Scientist: An arginine stands out on a helix of our target, the DUF86 domain-containing protein from Micrococcales, in a site that also holds acidic and hydrophobic side chains.

The target sequence is: MTPAEAEAILALNDEIATALELRLDEAAFRSDWRVRFAAERVIERVFQATEAIDADRRESYFGVDGARYLRGLRNRLSHNYLATDYDIIWETISVDLPAVSDRLSDDATAAKTVLADAIAESAGNEDEWRGAHLRPTRNVDN

The starting nanobody is: QVQLQESGGGLVQPGGSLRLSCAASGTPISASLMGWYRQAPGKERELVASISRSGVTKYAESVEGRFTISRDNVKNTLYLQMNSLKPEDTAMYYCRDALRNSWGQGTQVTVSS

Backbone model:
Amino acid sequence: MTPAEAEAILALNDEIATALELRLDEAAFRSDWRVRFAAERVIERVFQATEAIDADRRESYFGVDGARYLRGLRNRLSHNYLATDYDIIWETISVDLPAVSDRLSDDATAAKTVLADAIAESAGNEDEWRGAHLRPTRNVDN
Amino acid sequence: QVQLQESGGGLVQPGGSLRLSCAASGTPISASLMGWYRQAPGKERELVASISRSGVTKYAESVEGRFTISRDNVKNTLYLQMNSLKPEDTAMYYCRDALRNSWGQGTQVTVSS
Repeated sequence: MTPAEAEAILALNDEIATALELRLDEAAFRSDWRVRFAAERVIERVFQATEAIDADRRESYFGVDGARYLRGLRNRLSHNYLATDYDIIWETISVDLPAVSDRLSDDATAAKTVLADAIAESAGNEDEWRGAHLRPTRNVDN
Repeated sequence: QVQLQESGGGLVQPGGSLRLSCAASGTPISASLMGWYRQAPGKERELVASISRSGVTKYAESVEGRFTISRDNVKNTLYLQMNSLKPEDTAMYYCRDALRNSWGQGTQVTVSS
């Protein structure tokens, strides 16, 4: 798992948390365009996150036929935003994304460790860099 | 391309039963939210029943307890078992792949004594 993949997995986890909140009120989804807009943004960010996740991990999260599902959903959202039938959007946030959550949890925990280690490594490199800036240095080779 | 072909409609007496079938080609029906819709003359098309990728079913209130949606992933076929039919169920019934926004041609169900 690379740091970039770890970021994507955590982003996916965050969007699912939003889906879990949005699905609590189907009446609001059906009656309020702002709630539907939020749901569509969740789905768009899920697509962005999945692009940085390995294909095998993606299939383990979304199940058999997951690649077909994601491709179809992307195509649906990109073709005619105003004519979008909201049933597939509601099904995605209320059933499909919550089902991903259980299959994601181990990798989300691992992703937090990967990013924590990457941040610690960057801070160490930054301390060395700051030390070099505070002292006069001469470029040895040319 | 996704193609959907409905069958099993017909004329039936009140209280009777019918089983609608929707044969799908071009994609697995397990990869989509599949549904049955109906449209009576002069009315808007309405959802009757749906089944999600994971198998979660949903029914219109007017048919709950009487109709059952199911699927056979080996035959790639969606079904609607309609029991205790009423004259109000008279409509053209359509199969839909919601992910692809694909519709079948429809099959007529007529409930009349």

How does the nanobody meet that arginine and its surroundings?

Colleague: Every structure here is computed, and every binding outcome is inferred from those models rather than measured. Numbering each chain sequentially, without an antibody scheme, that arginine is target R76. In the binder's CDR3, the A98 backbone hydrogen-bonds to it, N101 rests against it, and R96 brings a like charge close. Binder L99 nestles among target Y69, G72, L73 and I88. CDR1 reaches target D65 and R68, while CDR2 meets target F62, Y69, E91 and D96.

Scientist: With that as the reference, what does S54F/V56R in CDR2 do?

Colleague: Predicted affinity is higher. Binder S54 and V56 only graze target V95. Now F54 lies against target D96, A99 and R103, and R56 against V95, although binder L33 loses target D87. The larger side chains probably cover more of the helix, but neither can be credited alone. Both carry forward into the new reference.

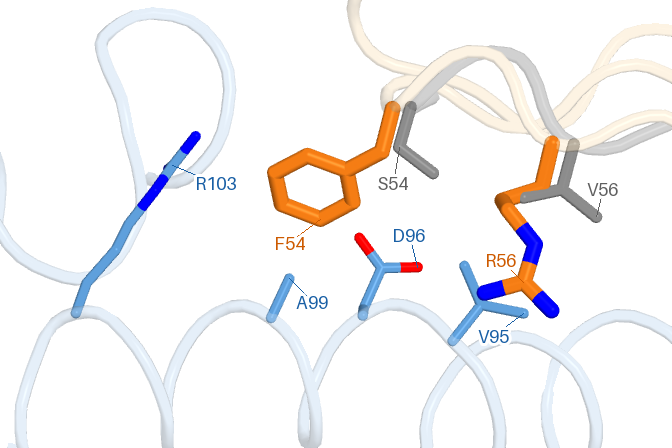
S54F/V56R beside target V95, D96, A99 and R103, with old side chains gray, new ones orange and target residues blue. Each close-up shows one of several predicted models, with close polar atoms joined by dashes; the discussion ignores those that don't recur across predictions.

Scientist: How about P28T in CDR1 with R53H in CDR2?

Colleague: Predicted affinity is much lower. In the reference, binder P28 leans on target R68, while binder R53 hydrogen-bonds to the target's F62 backbone, touches Y69 and forms a salt bridge with D96. The variant cannot be placed reliably, so its contacts are unknown and neither substitution can be singled out.

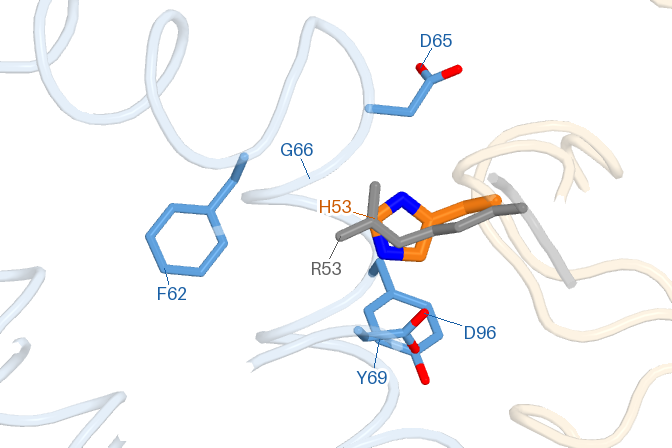
R53H with target F62, Y69 and D96.

Scientist: What happens with A31L/R53M, in the same loops?

Colleague: This design also has far lower predicted affinity, and no dependable binding mode. Binder A31 fits against target D65 and R68, where leucine might be crowded. Methionine at 53 lacks arginine's hydrogen-bond donors, which may also matter.

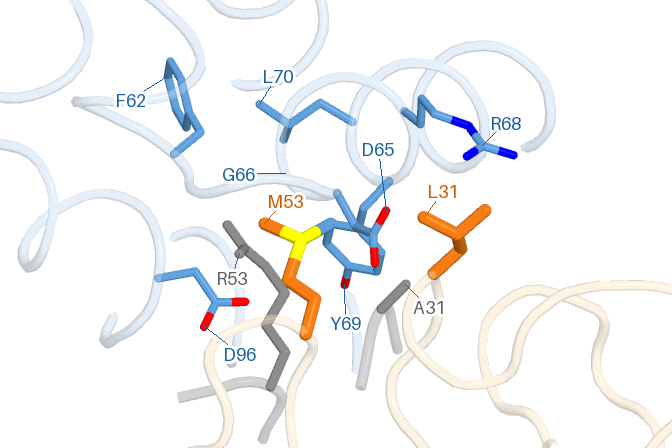
A31L/R53M near target F62, D65, R68 and Y69.

Scientist: And R53W/F54E/L99S, spanning CDR2 and CDR3?

Colleague: Much lower predicted affinity, with the binder's position unresolved. Glutamate at 54 would put negative charge where the phenyl ring meets target D96. Serine would give up most of the surface that binder L99 lays against target Y69, G72 and L73, and tryptophan may be too bulky by target F62. Any of these could contribute.

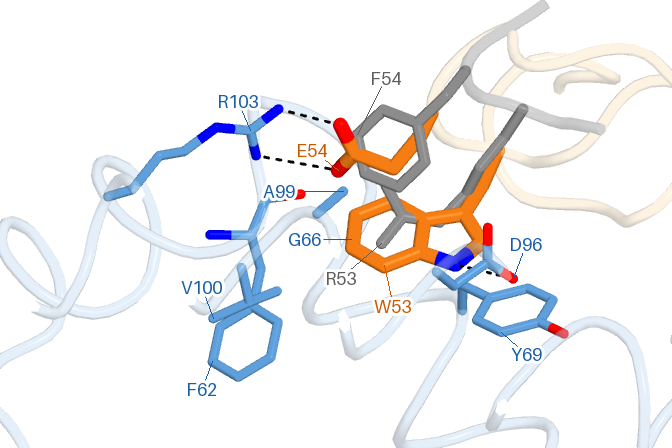
R53W and F54E with target F62, Y69, D96, A99 and R103.

Scientist: What of S32L/R53S/R100K, one substitution in each CDR?

Colleague: It comes out far lower in predicted affinity, and no trustworthy complex emerges. Binder S32 has no consistent partner and binder R100 only brushes target R76. The most evident cost is therefore at 53, where serine is probably too short to reach the target's F62 backbone, though that change isn't isolated.

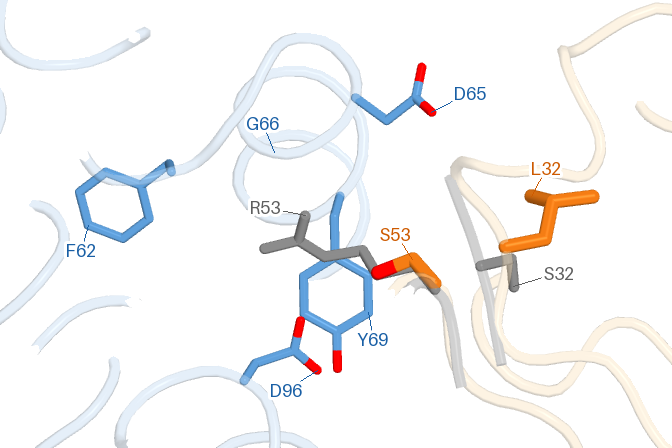
R53S and S32L, laid onto the reference pose, near target F62, Y69 and D96.

Scientist: Suppose only CDR1 changes, with S30R/S32I/L33Y?

Colleague: Predicted affinity is again much lower. Binder S30 hydrogen-bonds to target D65, and binder L33 sits against target I88 and E91. All three replacements are larger and may not fit, but the variant's placement is too uncertain to tell.

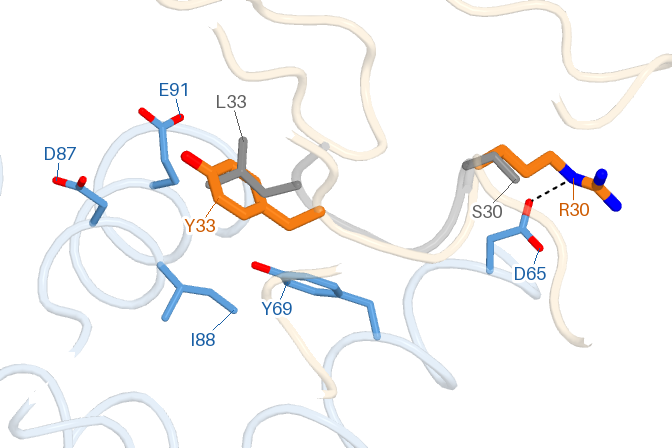
S30R and L33Y beside target D65, I88 and E91.

Scientist: How does A31I/R53Y/R96E fare, across the three loops?

Colleague: Its predicted affinity is far lower, without a settled pose. Binder R96 forms a salt bridge with target D85, which glutamate would be expected to repel. Isoleucine adds bulk by target D65 and R68, and tyrosine may not reproduce the hydrogen bond to target F62.

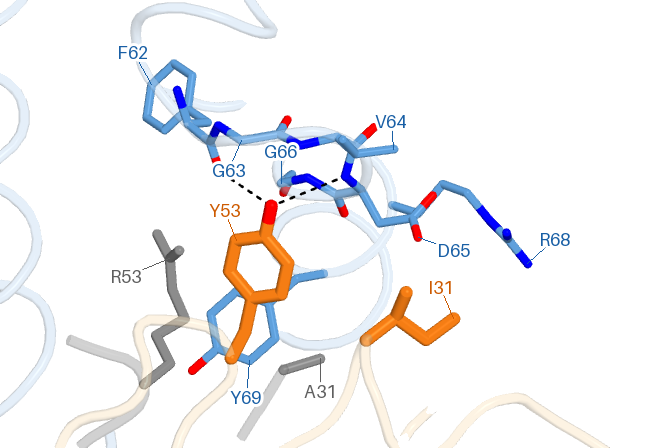
A31I and R53Y with target F62, D65, R68 and Y69.

Scientist: What about R53H/R56V in CDR2, together with N101D in CDR3?

Colleague: Predicted affinity is much higher. Binder N101 only skims target R76 in the reference, whereas D101 presses against it and forms a salt bridge. H53 keeps the hydrogen bond to the target's F62 backbone and the Y69 contact, giving up the D96 salt bridge. V56, the original residue, still touches target V95. Elsewhere, binder R100 gains a hydrogen bond to the target's R68 backbone, while binder A31 and L33 lose target D65 and I88, respectively.

The new charge pair is a plausible cause, though not an isolated one. Histidine is evidently acceptable here, so the earlier P28T/R53H result may reflect P28T or the different background. This design becomes the reference.

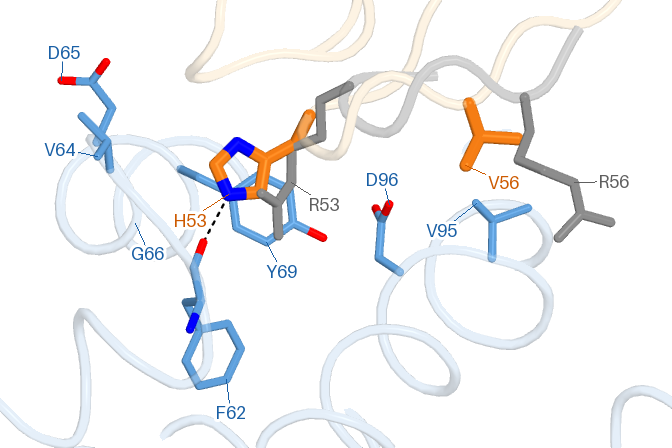
R53H and R56V near target F62, Y69, V95 and D96.

Scientist: From there, what does L33P/S52L/L99K give, with a change in each loop?

Colleague: Far lower predicted affinity, and no reliable arrangement of the chains. Lysine would bring charge into the largely hydrophobic patch that binder L99 occupies. Proline could distort the backbone where binder L33 meets target E91, and leucine may crowd the spot where binder S52 lightly touches target E91, V95 and D96.

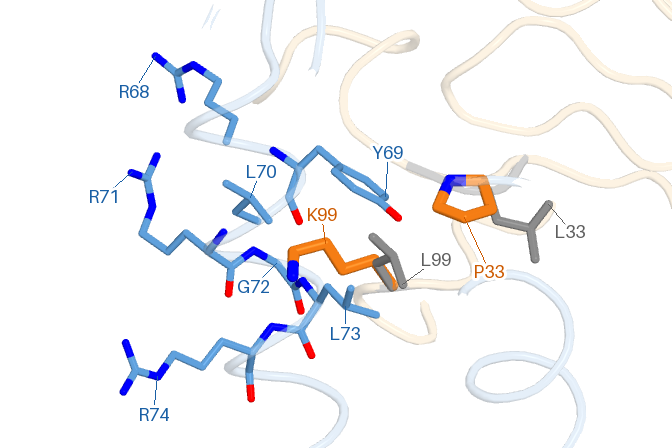
L99K and L33P, overlaid on the reference pose, with target Y69, G72 and L73.

Scientist: And S52R/F54Y/D101E, in CDR2 and CDR3?

Colleague: Predicted affinity ends up much lower, and the new contacts can't be read with confidence. In the reference, binder F54 is surrounded by target F62, D96, A99, V100 and R103, perhaps leaving no room for a hydroxyl. Arginine adds considerable bulk at 52, and glutamate lengthens the side chain paired with target R76.

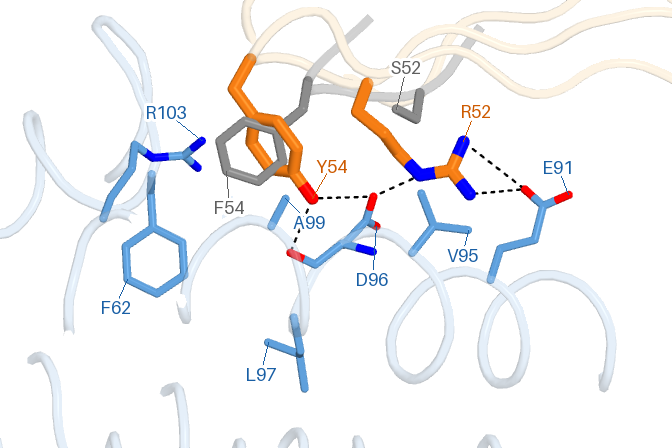
S52R and F54Y beside target F62, E91, D96, A99 and R103.

Scientist: What comes of A31T in CDR1 plus R96K in CDR3?

Colleague: Much lower predicted affinity, with no convincing placement. Binder A31 touches target R68, where a branched side chain may fit poorly. Binder R96 lies near the like charge of target R76, and lysine is still positive. These contacts don't really explain so large a drop.

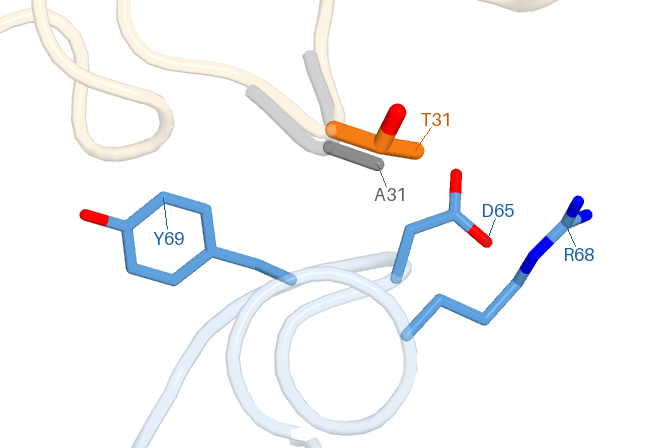
A31T with target D65, R68 and Y69.

Scientist: How about V56I in CDR2 with A98K/L99V in CDR3?

Colleague: Predicted affinity is lower, and the binder sits differently. Binder I56 touches target A99 as well as V95. However, binder A98's backbone hydrogen bond to target R76 and its contact with I88 give way to K98 just grazing target D87. Binder V99 meets target D85 and I88, leaving Y69, G72 and L73. CDR3 seems to lose its seat on that helix.

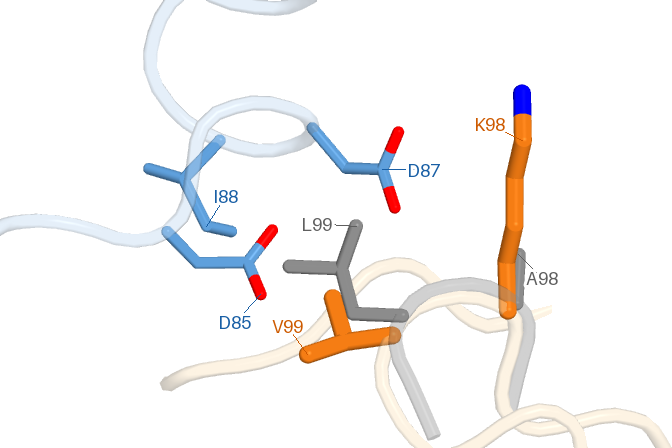
A98K/L99V near target D85, D87 and I88, with the old binder laid onto the new pose.

Scientist: What does A31S/V56I/D101E do, spread over the three CDRs?

Colleague: It leaves predicted affinity far lower. Yet each position keeps its target partner: S31 has R68, I56 has V95, and E101 still forms the R76 salt bridge. Binder S52 even gains a hydrogen bond to target D96, and binder F54 a contact with target Y61. Binder R100 does lose its bond to the target's R68 backbone, which may matter, but the contacts offer only a partial explanation.

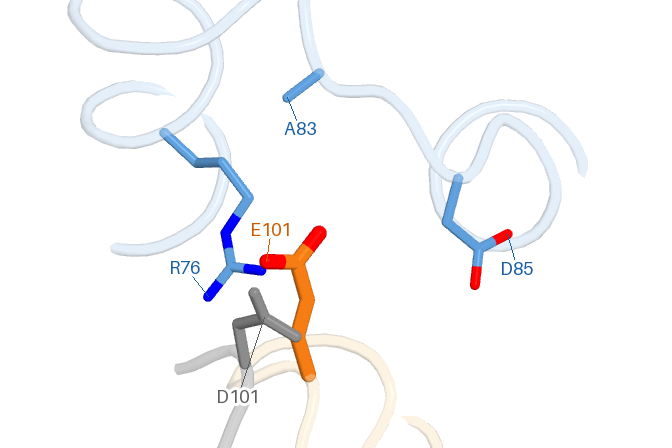
D101E beside target R76, A83 and D85.

Scientist: And S30G/R96K/D101M, in CDR1 and CDR3?

Colleague: Predicted affinity is much lower than the reference's. Glycine loses serine's hydrogen bond to target D65, and methionine rests on target R76 without aspartate's salt bridge. K96 no longer sits close to that arginine but finds no stable partner. Binder L99 also loses target I88, while binder S52 gains a hydrogen bond to target D96. The two missing polar links plausibly outweigh that gain.

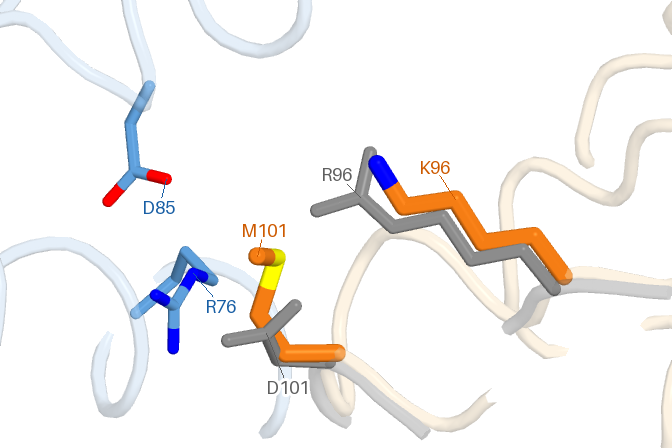
R96K and D101M with target R76 and D85.

Scientist: What about H53R/F54S/D101S, in CDR2 and CDR3?

Colleague: That gives far lower predicted affinity. Binder R53 regains its salt bridge with target D96, binder S52 bonds to target E91, and binder L33 touches target D87. But S54 trades the phenyl ring's broad contact for a glancing one with target V95, S101 only skims target R76 and D85, and binder R100 loses the target's R68 backbone. The recovered contacts apparently don't compensate.

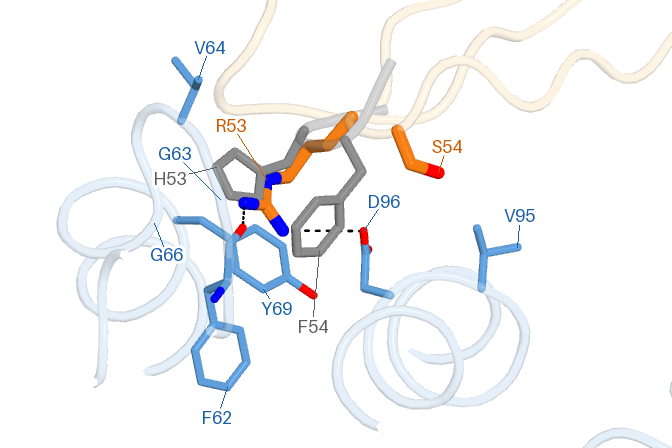
H53R/F54S near target F62, Y69, V95 and D96.

Scientist: Which design is best overall?

Colleague: The one carrying R53H/S54F/N101D relative to the start. Its predicted affinity is much higher than the starting nanobody's, and its interface is modelled with moderate confidence.

Its sequence is: QVQLQESGGGLVQPGGSLRLSCAASGTPISASLMGWYRQAPGKERELVASISHFGVTKYAESVEGRFTISRDNVKNTLYLQMNSLKPEDTAMYYCRDALRDSWGQGTQVTVSS

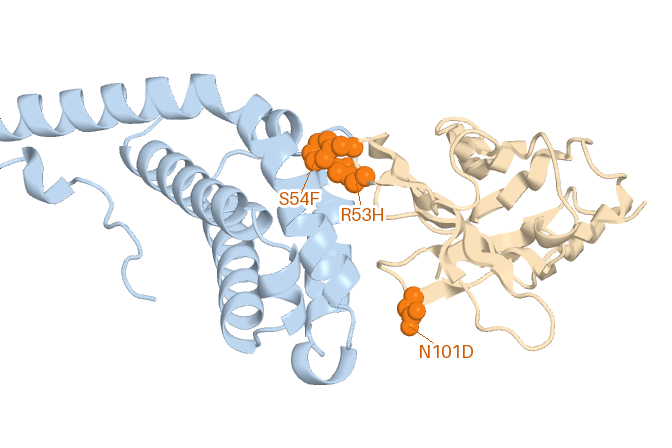
The whole final complex, with the target pale blue, the binder pale orange and the side chains changed by R53H/S54F/N101D as orange spheres.

Scientist: So what does this target want from a binder?

Colleague: The predictions favor aspartate at binder 101 against target R76, phenylalanine at 54 between target F62 and the helix bearing A99 and R103, and leucine at 99 on target Y69, G72, L73 and I88. At binder 53 they favor a donor that reaches the target's F62 backbone while touching Y69, histidine in the best design, with no need for a salt bridge to D96. Supporting these are small residues at binder 30 and 31, facing target D65 and R68, and hydrogen bonds from binder A98 and R100 to target R76 and R68.

Because the substitutions come in groups, each preference is an inference. Still, the predictions argue against extra bulk in CDR1, charged or shorter replacements for binder L99, and polar replacements for binder F54. Even D101E, which can keep the salt bridge, appears only in designs with much lower predicted affinity.